A binder for this site on the SpoVG family protein of Melioribacter roseus faces a mixed surface. Nonpolar side chains lie among acidic and basic ones, so the binder has to cover greasy patches while leaving polar groups with either water or a hydrogen-bond partner.

Target sequence: MKILRMSKVQSGGKTVAFFDIQTDDGIVIKGFRLVNGANGLFLSAPNEKGKDGKFYETVILPKEMKKELEKKAVDEYNR

Starting minibinder, 79 residues: GSASGAGAFLVSPDGVIFIFSPRRFRRLSPAARRRLFRLLRRAFRRDRELFPELERRVRHFFSRREAREMLRFLRRAAA

Computed backbone of the complex, before any changes:
């Protein structure tokens, strides 16, 4: 799994970057975000509006894969 | 309304992507359902938290009635 492109955001919002990933099978998942939270930068998966009108993440990653992707995204952002 | 065409996406520990929507699930052949079951069972055994996360996502996007057959299938794979 690799990060394809990262677009850094300079707005005053909490989202600091957008990026897409490519799985080892070659599938592209778009719309990941890097978010500046109270305890530092964290990964947020793509989301969509659910039945109640609130937004929920649509992509589920295994725990270890999520940790690895988050580390890669933070490293890429800081380069 | 429901998020038509949208769904929950699960990335397995092996990097395989599964797309879950009731419409897509109902169109699966018996052979495809058996293959999907084996793959899901393997994924859920490697990361036990994947099933409850997937179940929550499906419930945010689809009514209990529309997703009933698919949710039952997922629970059997996670058992």
């Amino acid at each position: 799994m690799k990060i394809l492109r990262m677009s850094k955001v300079q707005s005053g919002g909490k989202t600091v970057a957008f990026f897409d990933i490519q799985t080892d099978d070659g599938i592209v998942i778009k719309g990941f975000r890097l978010v500046n939270g109270a305890n530092g930068l964290f990964l947020s998966a793509p989301n969509e509006k659910g039945k109640d009108g609130k937004f929920y993440e649509t992509v589920i990653l295994p725990k270890e894969m999520k940790k690895e992707l988050e580390k890669k995204a933070v490293d890429e952002y800081n380069r | 309304g429901s998020a038509s065409g949208a769904g929950a996406f699960l990335v397995s520990p092996d990097g395989v992507i599964f797309i879950f929507s009731p419409r897509r699930f109902r169109r699966l052949s018996p052979a495809a359902r058996r293959r999907l079951f084996r793959l899901l069972r393997r994924a859920f055994r490697r990361d036990r938290e994947l099933f409850p996360e997937l179940e929550r996502r499906v419930r945010h996007f689809f009514s209990r009635r529309e997703a009933r057959e698919m949710l039952r299938f997922l629970r059997r794979a996670a058992a």

All structures and binding effects here are computed, not measured, and may be mistaken. Each step makes replacements in the parent, the best binder so far, and is compared with it.

## Step 1: position 13

Q: What does P13S do in a binder loop?

A: Predicted binding is improved, and the replacement is kept. Proline has no lasting contact, whereas Ser13 rests against target Asp25 and hydrogen-bonds to it through the binder's backbone. Removing proline frees an amide NH and loosens the loop, which may allow this fit.

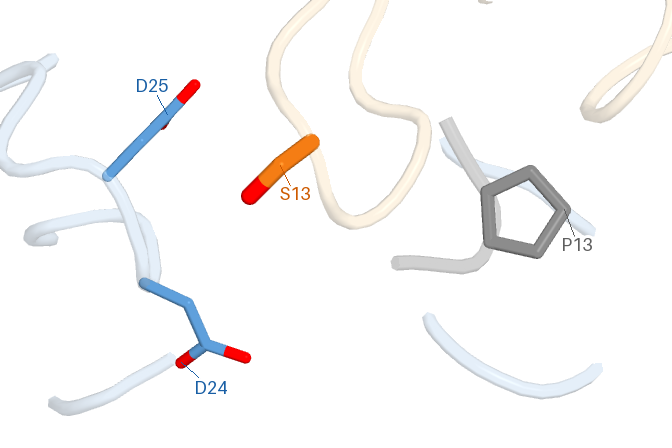
P13S near target Asp24 and Asp25, with the old binder laid onto the new pose, the old side chain gray, the new orange and target residues blue. Each close-up shows one of several predicted models, with close polar atoms joined by dashes; the text follows the consensus of the predictions, so the two can differ.

## Step 2: position 19

Q: How does I19T fare in the binder's second strand?

A: It reduces predicted binding. Threonine keeps isoleucine's backbone pairing and packing with target Thr58, and even adds a hydrogen bond. That bond may not repay the cost of stripping water from a hydroxyl.

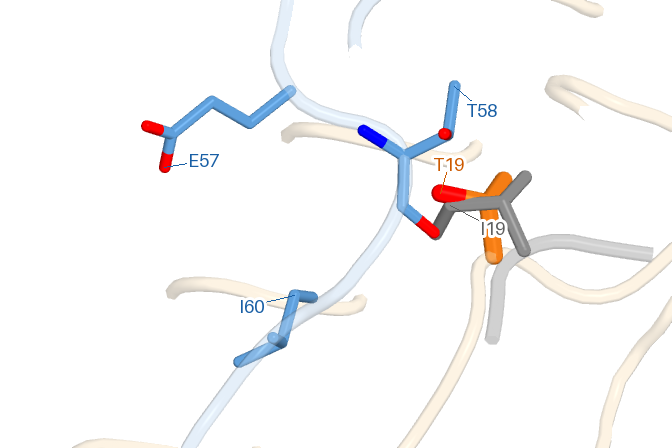
I19T beside target Glu57, Thr58 and Ile60.

## Step 3: positions 19 and 22

Q: What about I19L/P22G?

A: Predicted binding is greatly improved, giving a new parent. Binder Leu19 keeps the backbone pairing with target Thr58 but no longer packs against it, and loop position 22 has no steady contact before or after. Nearby, binder Ser21 gains a hydrogen bond to target Glu48. The strand and loop may settle differently, but neither replacement can take sole credit.

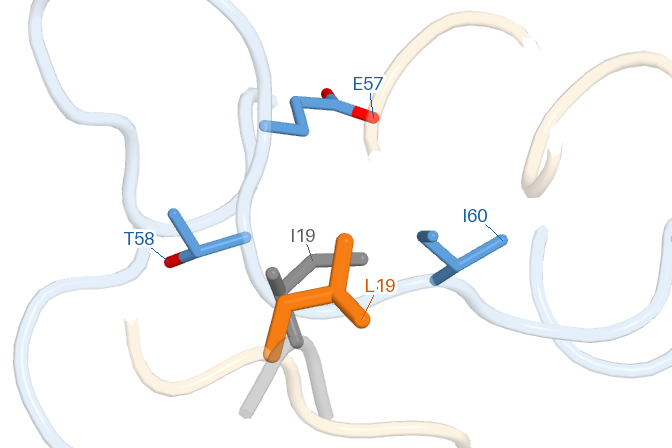
I19L beside target Glu57, Thr58 and Ile60.

## Step 4: positions 14 and 61

Q: What follows from D14L/F61Y?

A: Predicted binding is sharply reduced, and no reliable complex emerges. In the parent, loop residue Asp14 bonds to the backbone of target Asp24, while Phe61, on the second helix, lies against target Glu48, Gly50, Tyr56 and Thr58. Losing the carboxylate, adding the hydroxyl, or both could be responsible.

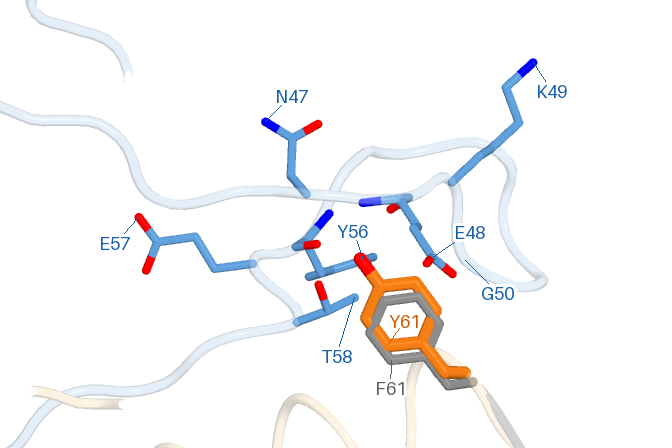
F61Y, laid onto the parent's pose, near target Glu48, Gly50, Tyr56 and Thr58.

## Step 5: positions 17 and 60

Q: How do two leucines, I17L/H60L, affect the design?

A: They greatly reduce predicted binding, leaving the binder's placement uncertain. The parent's Ile17 and His60 pair backbones with target Ile60 and Lys51, respectively. His60 also hydrogen-bonds to target Tyr56, which a leucine side chain cannot do, though either replacement may be at fault.

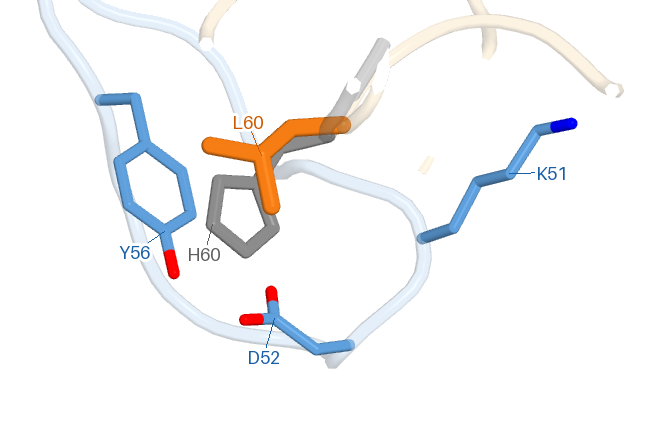
H60L near target Lys51, Asp52 and Tyr56.

## Step 6: positions 10 and 14

Q: What happens with L10I/D14V?

A: Predicted binding is much reduced. Binder position 10, in the first strand, loses its faint contact with target Ile27. Binder Val14 touches target Asp25 and Met65 but lacks aspartate's bond to target Asp24. With other contacts gained, the interface offers no clear explanation.

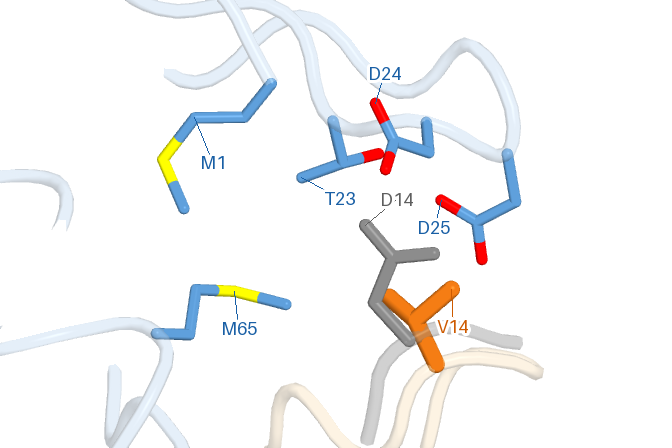
D14V near target Asp24, Asp25 and Met65.

## Step 7: positions 61 and 64

Q: Where does F61K/R64I lead?

A: Predicted binding is greatly reduced, with no dependable pose. Binder Arg64 only grazes target Lys51 in the parent, so suspicion falls on exchanging the well-packed Phe61 ring for a charge, although the pair cannot prove it.

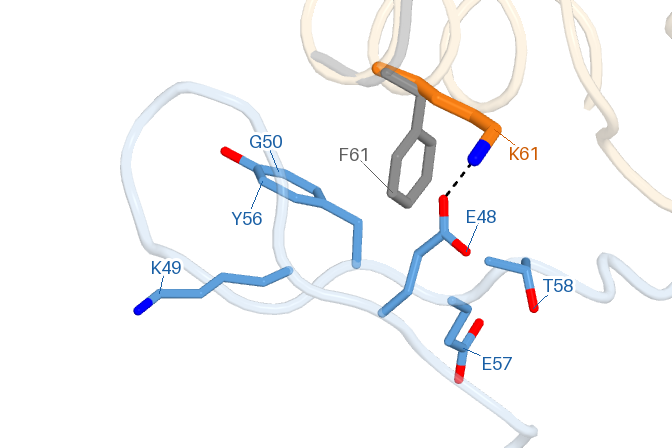
F61K near target Glu48, Gly50, Tyr56 and Thr58.

## Step 8: position 62

Q: Does F62L, just past the binder's second helix, matter?

A: Yes, predicted binding is strongly reduced. The backbone bond to target Lys51 survives, yet binder Ser21 loses its bond to target Glu48, and binder Asp47 its packing with target Lys63. The ring may support the binder's own shape.

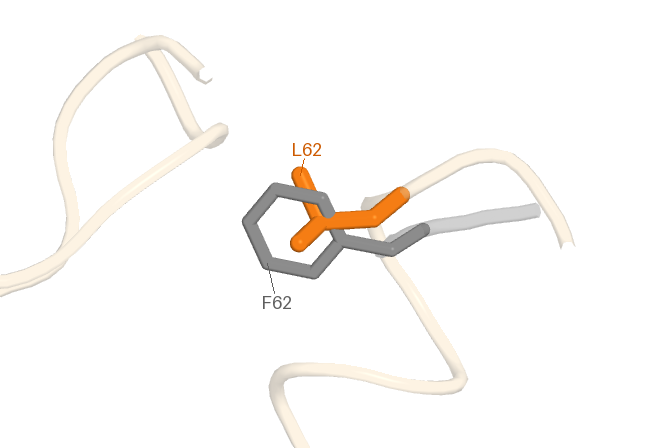
F62L, with no target residue close enough to draw.

## Step 9: positions 21 and 61

Q: What comes of S21A/F61S?

A: Predicted binding is greatly reduced, and the complex cannot be modelled with confidence. Alanine lacks the hydroxyl that bonds to target Glu48, and serine is too small to span the patch that binder Phe61 covers. Both losses may count.

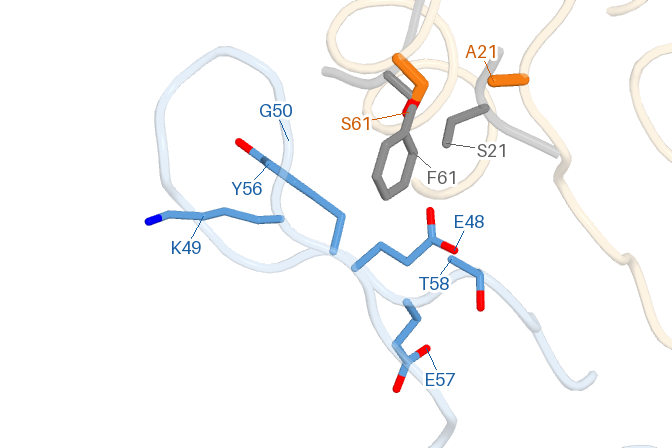
S21A/F61S near target Glu48, Tyr56 and Thr58.

## Step 10: position 14

Q: What does D14S do alone?

A: Predicted binding is essentially unchanged, so the parent stays. Serine gives up the bond to target Asp24 and contact with target Met65, but makes a backbone bond to target Asp25. Removing a negative charge beside those two acids may offset the losses.

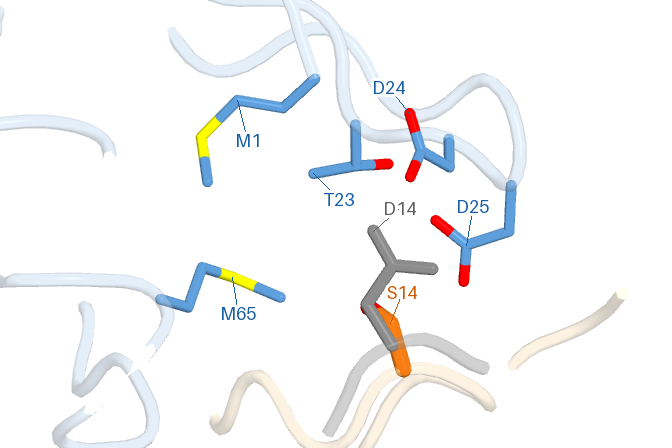
D14S near target Asp24, Asp25 and Met65.

## Step 11: position 64

Q: And R64Y, in the binder's third helix?

A: This reduces predicted binding. Both residues merely brush target Lys51, so direct contacts do not explain the result.

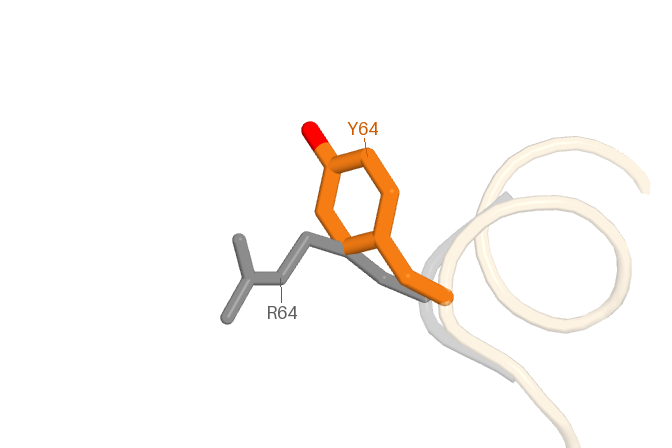
R64Y, with no target residue within drawing range.

## Step 12: positions 10 and 50

Q: How does L10K/L50F compare with the parent?

A: Its predicted binding is much reduced. Binder Phe50 extends leucine's contact with target Pro62 to Ile60 and Leu61. However, binder Leu54 leaves target Ile60, and binder Arg57 loses its bond to target Glu57. The ring may displace the second helix, or lysine, still skimming target Ile27, may suit position 10 poorly.

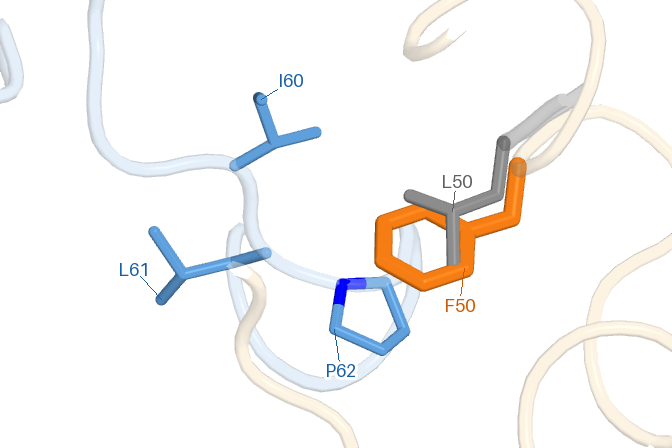
L50F against target Ile60, Leu61 and Pro62.

## Step 13: position 50

Q: What about L50M by itself?

A: Predicted binding is about unchanged, and leucine stays. Flexible, nonpolar methionine reaches target Ile60 as well as Pro62, but the extra contact brings no clear benefit.

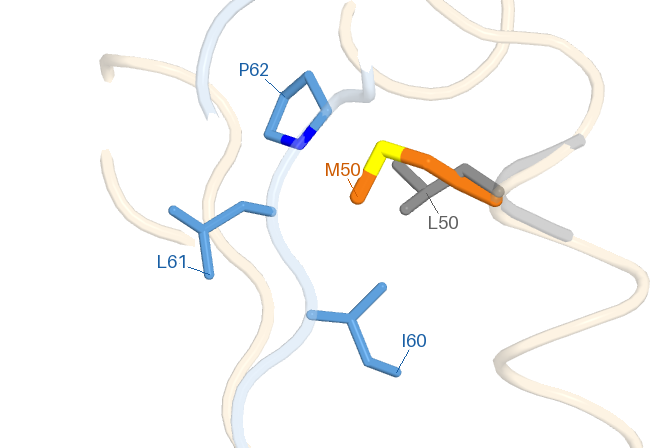
L50M against target Ile60, Leu61 and Pro62.

## Step 14: position 18

Q: What is the effect of F18I in the binder's second strand?

A: Predicted binding is improved, and this becomes the parent. Phenylalanine touches target Ile27, Ile29 and Val59, while isoleucine keeps only Ile29. Binder Leu10 now settles on target Ile27, and binder Ser12 and Asp14 on target Thr23, suggesting that a smaller side chain lets its neighbours approach.

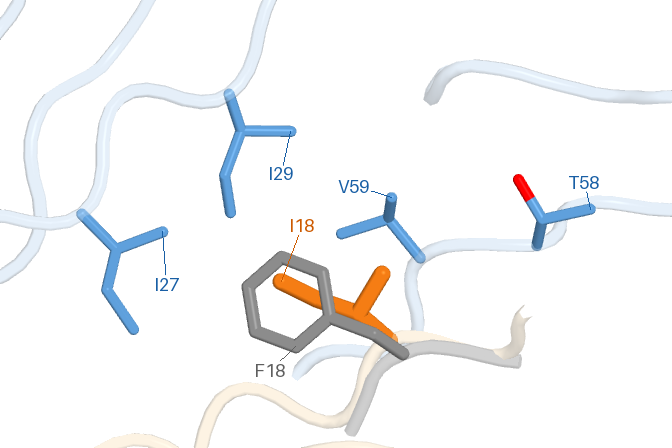
F18I near target Ile27, Ile29 and Val59.

## Step 15: position 14

Q: Does the longer acid of D14E make a difference?

A: Predicted binding is practically unchanged, so aspartate remains. Glutamate makes the same contacts, including the bond to target Asp24, and its charge still lies near target Asp24 and Asp25.

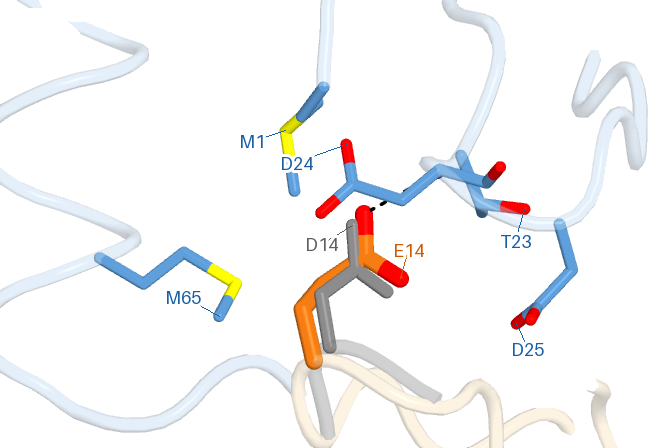
D14E near target Thr23, Asp24, Asp25 and Met65.

## Step 16: positions 1 and 61

Q: How does G1S/F61L fare?

A: It leaves predicted binding about unchanged and is not kept. The binder's first residue loses a marginal contact with target Asp25. Binder Leu61 holds target Glu48 and Tyr56 but not Gly50 or Thr58. Binder Leu19 now packs against that threonine, perhaps compensating.

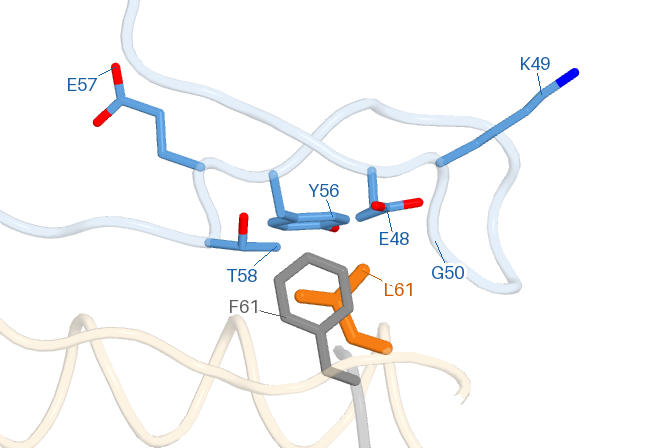
F61L near target Glu48, Gly50, Tyr56 and Thr58.

## Step 17: positions 14 and 61

Q: What does the combination D14E/F61L give?

A: Again predicted binding is roughly unchanged, and the parent stands. Binder Glu14 mirrors aspartate's contacts, and Leu61 retains target Glu48 and Tyr56. An aromatic ring therefore seems optional at position 61.

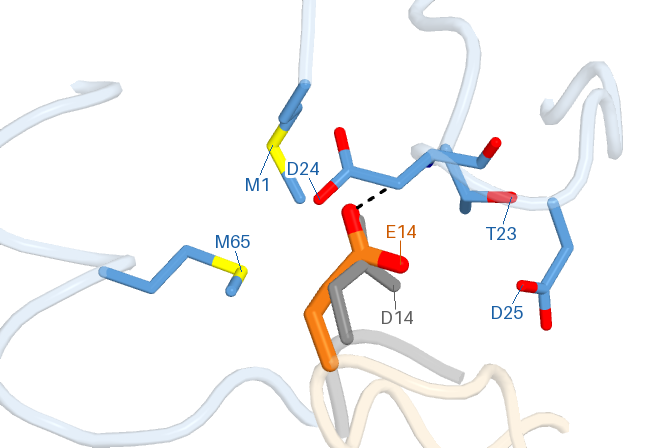
D14E beside target Thr23, Asp24, Asp25 and Met65.

## Step 18: position 19

Q: What happens with L19D?

A: Predicted binding is severely reduced. Leucine pairs backbones with target Thr58 and leans on target Ile60, whereas aspartate keeps only a faint contact with Thr58. Together with I19T, this suggests that the position needs a nonpolar side chain.

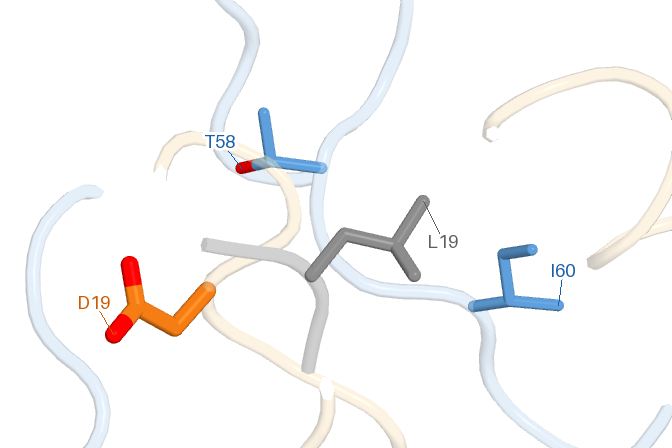
L19D beside target Thr58 and Ile60.

## Step 19: position 16

Q: What does trimming a binder strand residue with V16A do?

A: Predicted binding is effectively unchanged, and valine stays. Alanine trades contact with target Thr23 for target Met65, apparently an even exchange.

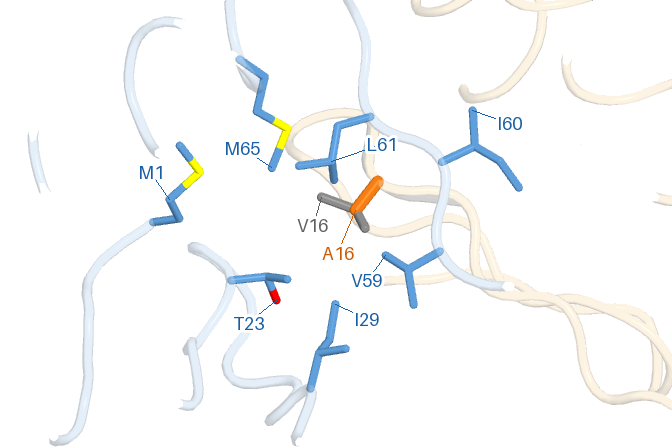
V16A near target Thr23, Leu61 and Met65.

## The resulting design

The best design comes from step 14 and carries P13S/F18I/I19L/P22G. Its predicted binding is greatly improved over the start, and its interface is modelled with confidence.

Final sequence: GSASGAGAFLVSSDGVIILFSGRRFRRLSPAARRRLFRLLRRAFRRDRELFPELERRVRHFFSRREAREMLRFLRRAAA

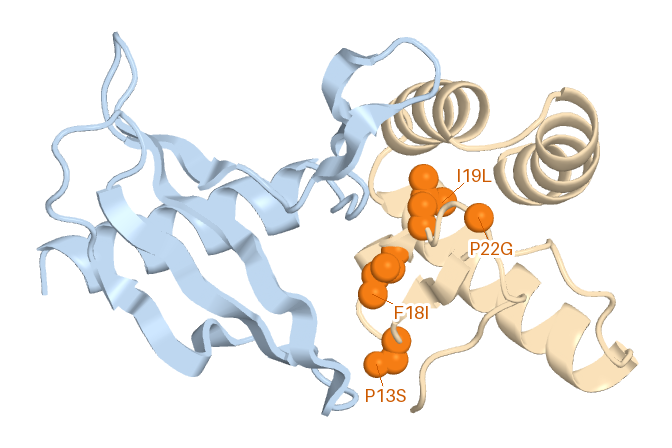
The final complex, with the target pale blue, the binder pale orange and side chains that differ from the start as orange spheres.

## What this target wants

The predictions favor a binder strand whose Ile17 and Leu19 pair backbones with target Ile60 and Thr58. Position 19 does best nonpolar, with leucine favored in company with Gly22, and position 18 prefers isoleucine to phenylalanine against target Ile29. In the binder's loops, Ser13 and Ser21 offer hydrogen bonds to target Asp25 and Glu48, while position 14 accepts aspartate, glutamate or serine.

On the binder's second helix, they favor leucine or methionine at 50 against target Pro62, and phenylalanine or leucine at 61 against target Glu48 and Tyr56. Binder Arg57 bonds to target Glu57, and the backbones of Arg59, His60 and Phe62 hold target Lys51.

The predictions argue against polar residues at binder position 19, leucine at 62 and tyrosine at 64. Nonpolar residues at 14, phenylalanine at 50, leucine at 60, and hydroxyl-bearing or charged residues at 61 are also suspect, though each appears only alongside another replacement.